Reading a minibinder's interface with ferrous iron transport protein A

The target is ferrous iron transport protein A from Eubacteriales, possibly a single domain of it: MNELIRLCDLQINKTAVVAEFCAGKMTQRINDLGIVEGSEITPVFIAPFGDPVAYSVKHTLIALRRKDSRLILVRCEDDI

The starting design is an 89-residue minibinder: EREYELVPANEVNFNALEKDGDLAAVPYFIDLDDDNVLAVAMAVYDEDSGKYDYYALSKDGVLDVRSLDSLDEVKEAFKEFKEEFEKLQ

Folding the sequences together gives this model.
């Protein structure tokens, strides 16, 4: 029901809730933008070859490479 | 004809790209009727090459892919992204 998955595994156009940040240099930068546990995040564009991906979060877009998005854990809010 | 708006690159995000090279400011076009993102430009710094990987994408396909040498070139590419998307509308 509520699965904890890596952000890089979140299906395009699916919205999930940020749950955890694994250790990585990107964490502080993302937190400085006000993006924290509980933020909703949605992948909206995928570059050629699958990397990087643009994510919609806090009414803006950020781009993350897989090397960074694999360090962010999200909960999928879809019920059944 | 759809109504759309350009959301320019956020200054805080662009300053983070300049400082650390990992988080990209992402200008984009949004459809004002349904809030869907119509097109996006992304620049991501590659530490190994010292260059920026640049992508401009739309719902209809890839608009541009380049390797850029500087943040000034990224700023120019973002201006070109705006012009290229607007020509297509």
């Amino acid at each position: 029901m509520n699965e904890l998955i890596r952000l890089c595994d979140l299906q395009i156009n699916k919205t999930a809730v940020v749950a955890e940040f694994c250790a990585g240099k990107m964490t502080q930068r993302i937190n400085d933008l006000g993006i924290v546990e509980g933020s909703e995040i949605t992948p909206v564009f995928i570059a050629p070859f699958g990397d990087p991906v643009a994510y919609s979060v806090k009414h803006t877009l950020i781009a993350l490479r897989r090397k960074d998005s694999r360090l962010i854990l999200v909960r999928c809010e879809d019920d059944i | 004809e759809r109504e759309y708006e350009l959301v320019p690159a956020n200054e805080v995000n662009f300053n983070a790209l300049e400082k650390d090279g990992d988080l990209a400011a992402v200008p984009y076009f949004i459809d004002l009727d349904d809030d869907n993102v119509l097109a996006v430009a992304m620049a991501v710094y590659d530490e190994d090459s010292g260059k920026y990987d640049y992508y401009a994408l739309s719902k209809d396909g890839v608009l541009d892919v380049r390797s850029l040498d500087s943040l000034d070139e990224v700023k120019e590419a973002f201006k070109e992204f705006k012009e290229e998307f607007e020509k297509l509308q």

The site on the target combines a largely nonpolar surface (Phe45, Ala47, Pro48, Pro52, Ala54, Leu61, Ala63) with a helix carrying Met26, Arg29 and Leu33, and with Arg65 on a loop. All structures and binding effects here are predictions, not experimental findings.

Each mutant is made from the best design so far and compared with it. Mutated residues always belong to the binder, and the partners they touch belong to the target.

Binder Leu23, in a loop, rests against Met26, Arg29 and Ile62, while Ala39, in a strand, grazes Phe45. How would Leu23 to Asp with Ala39 to Leu change the interaction?

Result: It is predicted to weaken greatly, and the mutant is dropped. No reliable bound arrangement emerges. A charge in a greasy contact or added bulk near Phe45 could be responsible.

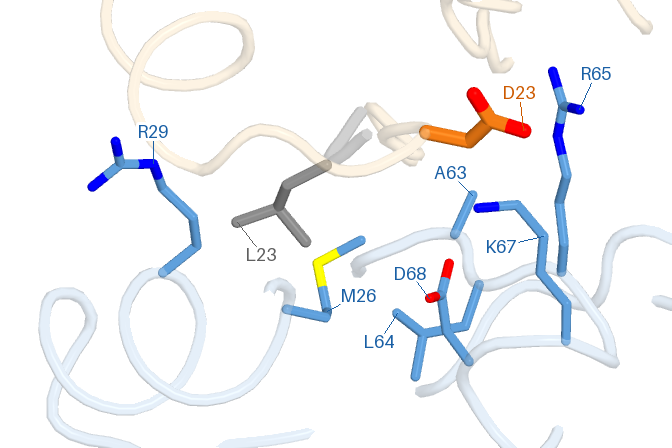
Leu23 to Asp, overlaid on the earlier pose near Met26, Arg29 and Arg65, with the old side chain gray, the new one orange and target residues blue. The close-ups each come from a single predicted structure, whose polar contacts are dashed; the text follows the consensus of the predictions, so the two can differ.

Binder Val37 sits in a loop against Phe45. Is binding lower or higher after Val37 to Pro?

Result: Higher, by prediction, and Pro37 is carried forward. It touches target Val44 and Leu61 as well as Phe45. Proline's ring restricts the backbone and may hold the loop in a shape that suits this patch.

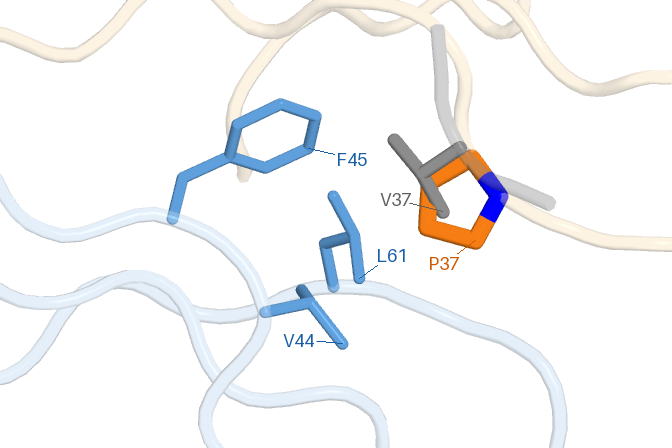
Val37 to Pro beside target Val44, Phe45 and Leu61.

Binder Val44 contacts Pro52 and Arg65 from a strand, while Tyr52, on the next strand, has no lasting partner. What would you expect from Val44 to Phe with Tyr52 to Phe?

Result: Predicted binding strengthens, and both mutations stay. Phe44 keeps the old partners and adds Ala63 and Leu64, although binder Tyr55 leaves Pro48. Phe52 still makes no lasting contact. The broader reach of Phe44 is a plausible cause, but neither mutation is tested alone.

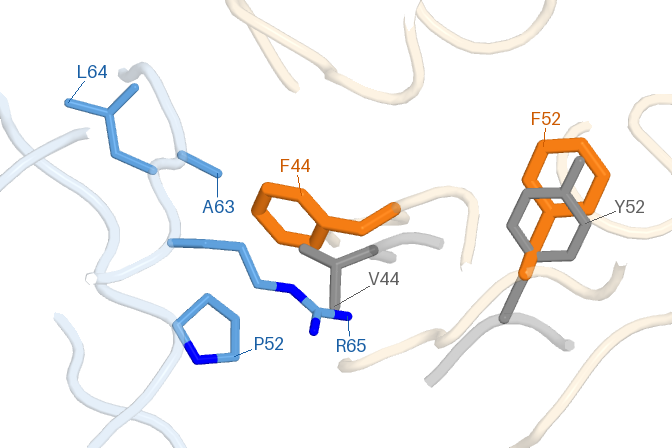
Val44 to Phe and Tyr52 to Phe, with target Pro52, Ala63, Leu64 and Arg65.

On the binder's strands, Leu38 brushes Phe45, and Tyr55 lies against Ala47 and Pro52. How would Leu38 to Ala with Tyr55 to Lys affect the interaction?

Result: The model has it much weaker, with no dependable pose, so neither is kept. Lysine may be a poor substitute for a ring on this nonpolar patch, and shrinking Leu38 could also contribute.

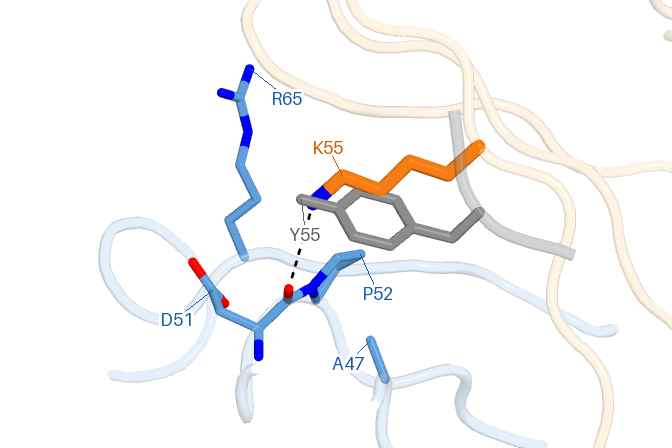
Tyr55 to Lys near target Ala47, Asp51, Pro52 and Arg65.

Binder Tyr28, in a strand, hydrogen-bonds to the backbone of His59 and leans on Thr60 and Leu61. Does binding fall or rise after Tyr28 to Asn?

Result: It is predicted to fall, and Tyr28 stays. Asn28 retains only Leu61, and a new hydrogen bond from binder Asp35 to His59 does not make up the difference. Asparagine is probably too short to cover this surface and reach the backbone beyond.

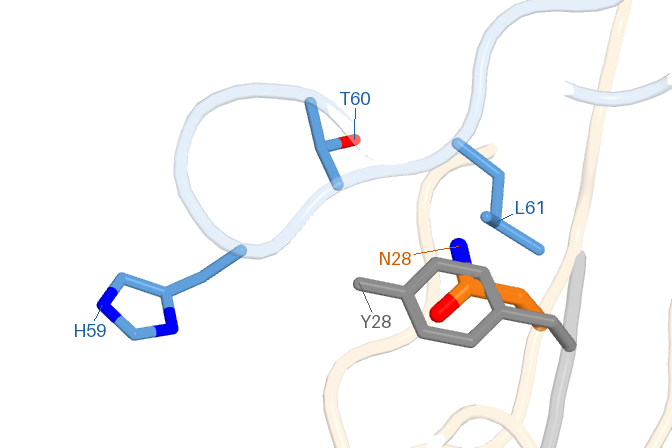
Tyr28 to Asn beside target His59, Thr60 and Leu61.

Binder Ala25, in a loop, only skims Thr60 and Leu61. What, if anything, would Ala25 to His do to binding?

Result: Essentially nothing, the model suggests, and Ala25 is retained. His25 rests on Thr60 and hydrogen-bonds to it. That bond may merely replace ones both groups could make with water.

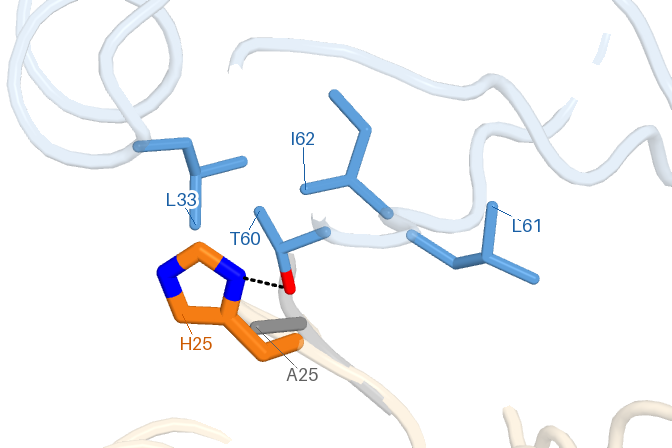
Ala25 to His among target Leu33, Thr60, Leu61 and Ile62.

Binder Asp22, in a loop, touches Met26 and forms a salt bridge with Arg29. Met42, in a strand, covers Pro52, Ala54 and Ala63. How would Asp22 to Gln with Met42 to His change the interaction?

Result: It is expected to weaken sharply, and both are discarded. The model finds no convincing pose. Glutamine lacks the charge for a salt bridge, and histidine brings polarity to a nonpolar patch, so either could be at fault.

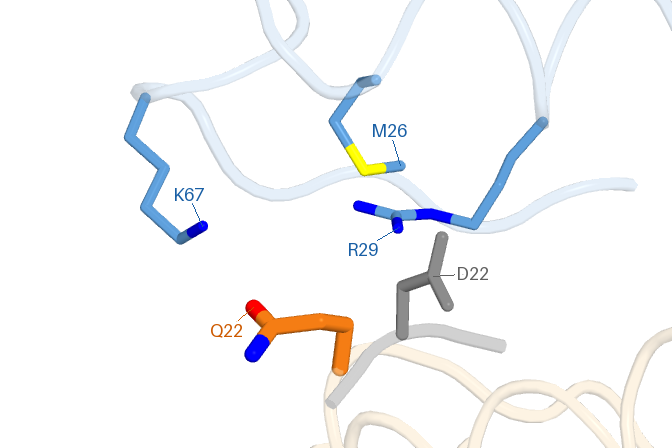
Asp22 to Gln, superimposed on the earlier pose near target Met26, Arg29 and Lys67.

Binder Pro37 contacts target Val44, Phe45 and Leu61. Is binding lower or higher after Pro37 to Ile?

Result: Lower, as modelled, so proline remains. Ile37 keeps Phe45 and Leu61 but loses target Val44. Binder Asp22 also loses its salt bridge to Arg29, and binder Lys59 its hydrogen bond to the backbone of target Val44. These wider changes suggest that proline helps position the interface.

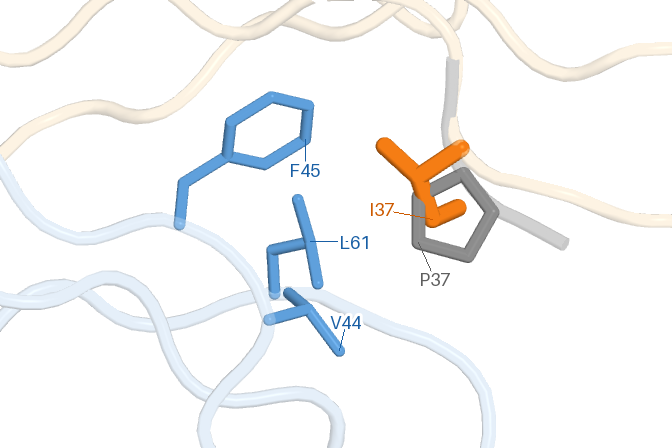
Pro37 to Ile beside target Val44, Phe45 and Leu61.

Binder Asp22 meets Met26 and Arg29, while Val62, in a strand, sits on Pro48. What would you expect from Asp22 to Glu with Val62 to Leu?

Result: A large drop in predicted binding, and neither is kept. Glu22 still touches Met26 but loses the Arg29 salt bridge and lies near the like-charged Asp68. Leu62 stays on Pro48, while binder Pro37 and Lys59 both lose target Val44. Extra length at either position may upset the fit, even with the chemistry conserved.

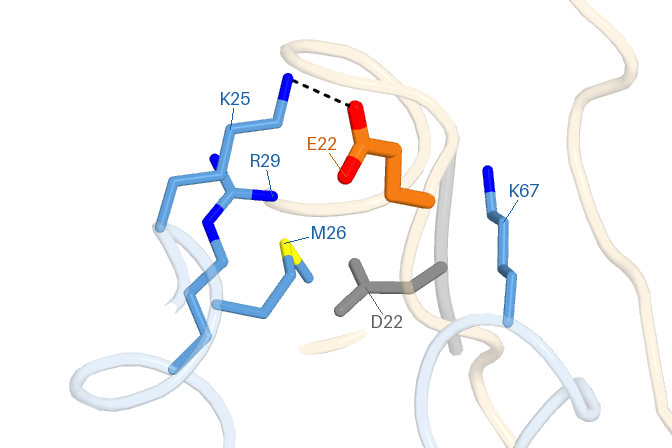
Asp22 to Glu near target Lys25, Met26, Arg29 and Lys67.

Binder Tyr55 lies on Ala47 and Pro52. How would Tyr55 to Arg, on its own, change the interaction?

Result: It is predicted to become far weaker, with no trustworthy pose, and Tyr55 stays. As with the lysine mutant, a flexible, positive side chain probably cannot replace a flat ring against these nonpolar residues.

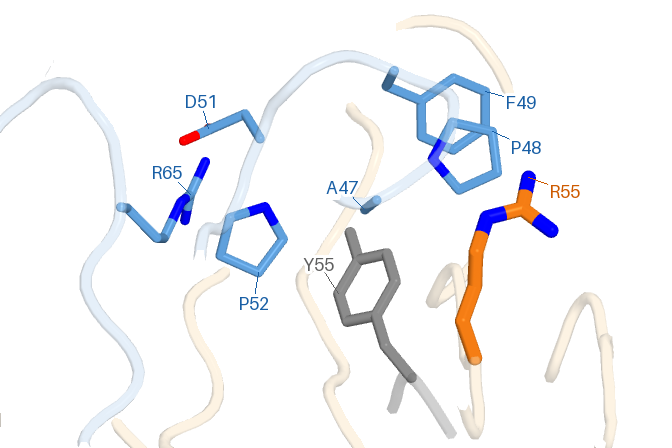
Tyr55 to Arg near target Ala47, Pro48, Asp51, Pro52 and Arg65.

Binder Phe44 spans Pro52, Ala63, Leu64 and Arg65. Is binding lower or higher after Phe44 to Lys?

Result: Much lower, by prediction, and the mutant is set aside. Lys44 gains a salt bridge and a backbone hydrogen bond with Asp51, but gives up Ala63 and Leu64 and puts positive charge near Arg65. Binder Tyr55 regains Pro48, while binder Val62 leaves it and the contacts with target Val44 go. The new polar bonds apparently cannot repay the lost packing and the repulsion.

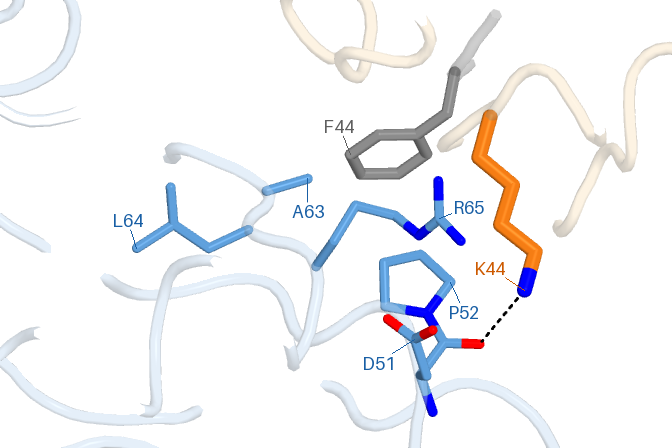
Phe44 to Lys among target Asp51, Pro52, Ala63, Leu64 and Arg65.

Binder Asn13, in a loop, is just within reach of Leu33, and Phe44 covers Pro52 and the stretch from Ala63 to Arg65. What would Asn13 to Phe with Phe44 to Arg do to binding?

Result: The model expects a steep decline, and neither is adopted. Phe13 settles against Leu33, but Arg44 loses Ala63 and Leu64 and sits near Arg65. The resemblance to the lysine mutant points toward position 44, though the effect of Phe13 is not separated.

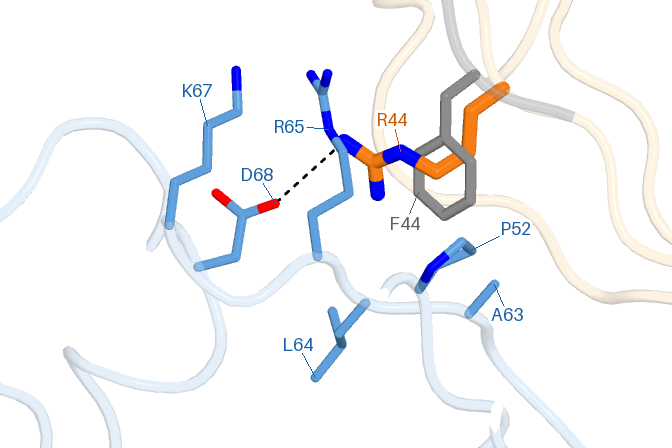
Phe44 to Arg near target Pro52, Ala63, Leu64 and Arg65.

Binder Ala25 lightly touches Thr60 and Leu61, and Phe44 has the same partners as before. How would Ala25 to Ile with Phe44 to Tyr change the interaction?

Result: It weakens in the prediction, so both are left behind. Ile25 reaches Leu33. Tyr44 lies on Pro52, Ala63 and Arg65 and hydrogen-bonds to the backbones of Ala63 and Leu64, while binder Lys59 loses its bond to target Val44. Stripping water from the hydroxyl may cost more than its bonds return, or Ile25 may strain its loop.

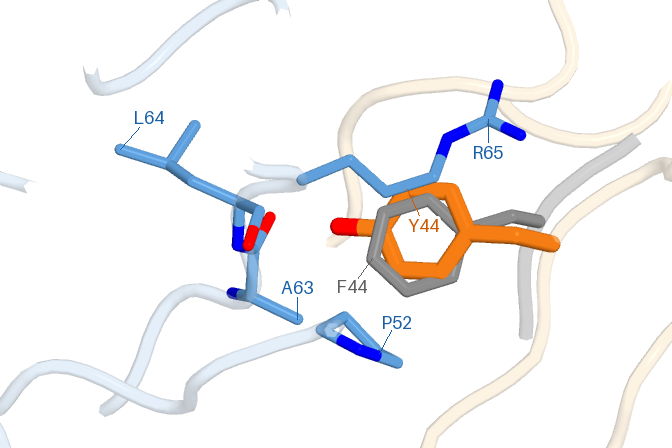
Phe44 to Tyr beside target Pro52, Ala63, Leu64 and Arg65.

Binder Leu23 now only grazes Ala63, while Tyr28 engages His59, Thr60 and Leu61. Does binding fall or rise after Leu23 to Met with Tyr28 to Lys?

Result: Predicted binding falls a long way, and the mutant is dropped. Neither new residue holds a lasting contact, and the binder shifts. It makes new contacts with Ala63 and Arg65 but loses some with Arg29 and target Val44. Given the asparagine mutant, removing Tyr28 is the likelier cause.

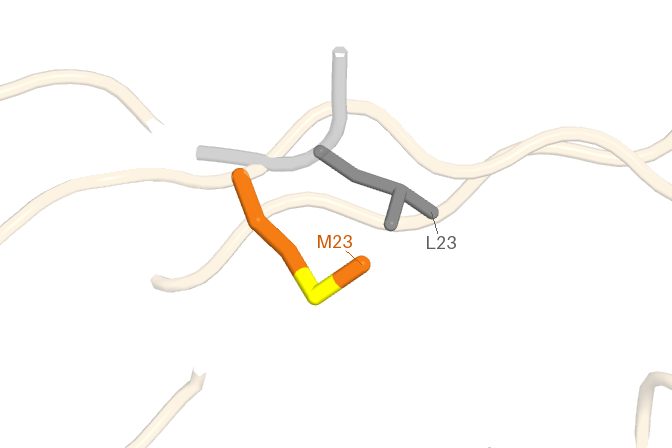
Leu23 to Met, with the old binder overlaid on the new pose and no target residue near enough to draw.

Binder Pro37 sits against target Val44, Phe45 and Leu61. What would you expect from Pro37 to Leu?

Result: Much weaker modelled binding, so proline stays. Leu37 keeps the same partners, and binder Val26 gains Ile62. However, binder Tyr28 loses Thr60, Val40 loses Ala54, and Lys59 loses its bond to target Val44. Since valine, isoleucine and leucine all trail proline, loop shape seems to matter more here than nonpolar bulk.

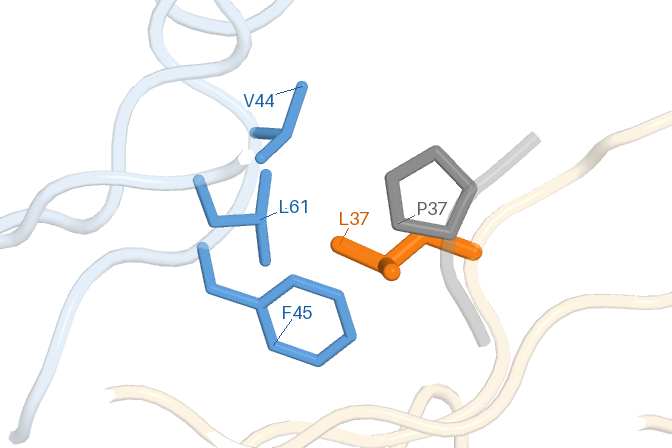
Pro37 to Leu beside target Val44, Phe45 and Leu61.

In the binder's loop, Leu23 skims Ala63, and Ala24 makes only glancing contact with Leu61, Ile62 and Ala63. How would Leu23 to Met with Ala24 to Val change the interaction?

Result: It is predicted to strengthen, and both are carried forward. Met23 only brushes Arg29. Val24 nestles against Met26, Arg29 and Ile62, and its backbone hydrogen-bonds to that of Ala63. Valine plausibly fills the space beside the target's helix and seats the loop, though no mutant isolates it.

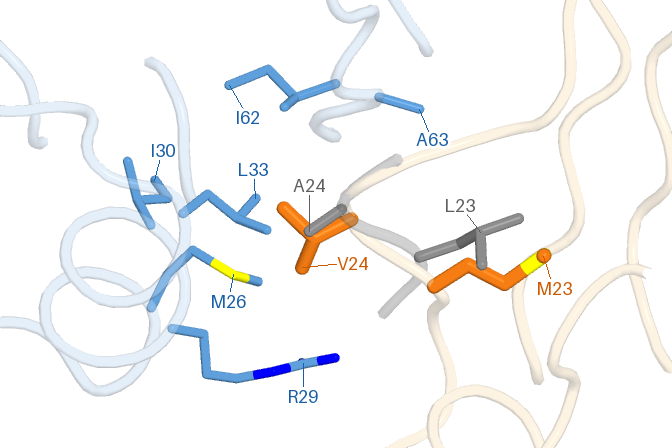
Ala24 to Val and Leu23 to Met, with target Met26, Arg29, Ile62 and Ala63.

Binder Gly21, in a loop, has slight contact with Arg65, and Ile30, in a strand, has no regular partner. Is binding lower or higher after Gly21 to Glu with Ile30 to Arg?

Result: Neither; the prediction is about the same, and the mutations are not kept. Glu21 forms a salt bridge with Arg29 while binder Asp20 loses its own, and Arg30 merely grazes His59. One salt bridge appears to have been traded for another.

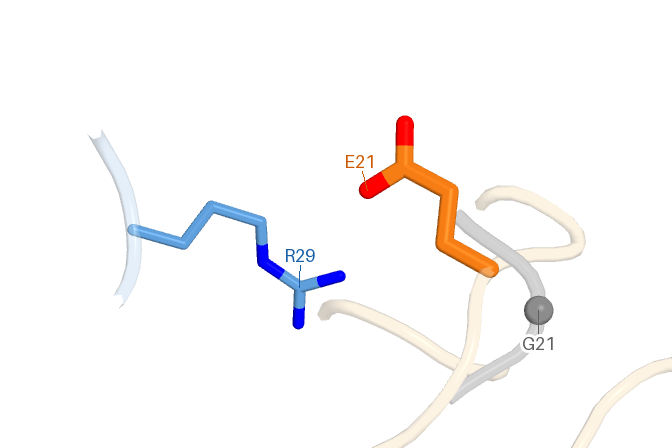
Gly21 to Glu near target Arg29.

Binder Leu38 just brushes Phe45 from its strand. What, if anything, would Leu38 to Val do to binding?

Result: Weaken it, according to the model, so Leu38 remains. Val38 touches Phe45 just as lightly, and the contacts do not explain the loss.

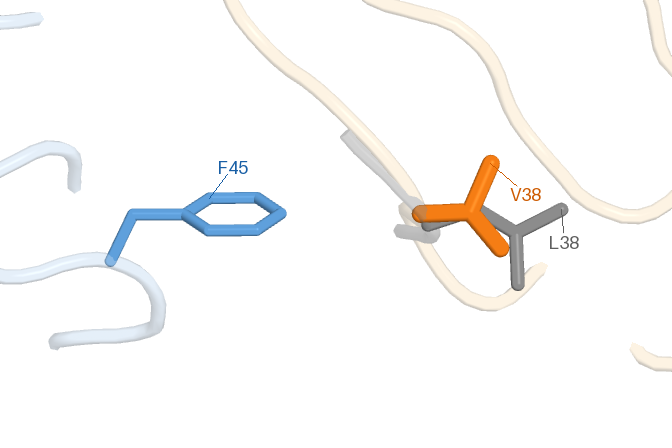
Leu38 to Val near target Phe45.

The best design overall carries Leu23 to Met, Ala24 to Val, Val37 to Pro, Val44 to Phe and Tyr52 to Phe. It has a confidently modelled interface and is predicted to bind far better than the start.

Its sequence is: EREYELVPANEVNFNALEKDGDMVAVPYFIDLDDDNPLAVAMAFYDEDSGKFDYYALSKDGVLDVRSLDSLDEVKEAFKEFKEEFEKLQ

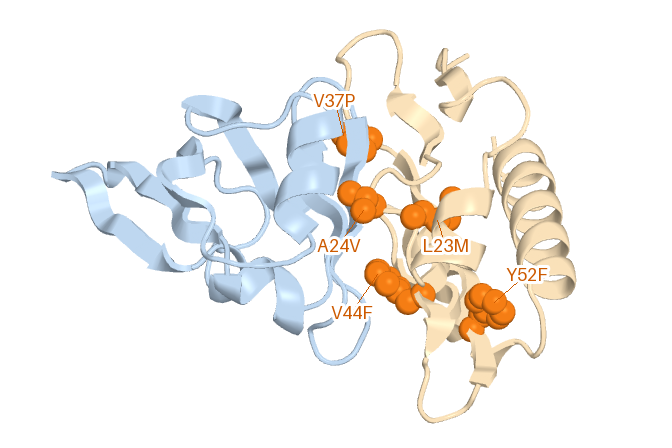
The final complex, with the target pale blue, the binder pale orange and side chains that differ from the start as orange spheres.

For this target, the predictions favor well-fitted nonpolar side chains across the middle of the site. Binder Pro37 and Val40 cover Phe45 and Leu61, Leu57 covers Phe45 and Ala47, and Met42 covers Pro52, Ala54 and Ala63. Rings are favored at three binder positions: Phe44 over Pro52, Ala63 and Arg65; Tyr55 over Ala47 and Pro52; and Tyr28 over Thr60 and Leu61, bonding to the backbone of His59.

Beside the target's helix, the favored design has a compact nonpolar valine at binder position 24, with binder Val24 and Val26 forming backbone hydrogen bonds to Ala63 and Leu61. Negative charge belongs nearby: binder Asp20 pairs with Arg29, and Asp22 with Arg29 and Arg65, despite lying close to target Asp68.

The predictions argue against positive side chains at binder positions 44 and 55, and against replacing Pro37 or Tyr28 or shrinking Leu38. Changes to Asp22 and Met42 also fare poorly, though only in paired mutations. An added hydrogen bond or salt bridge is no assurance of better predicted binding, especially when it costs nonpolar packing or displaces an existing bond.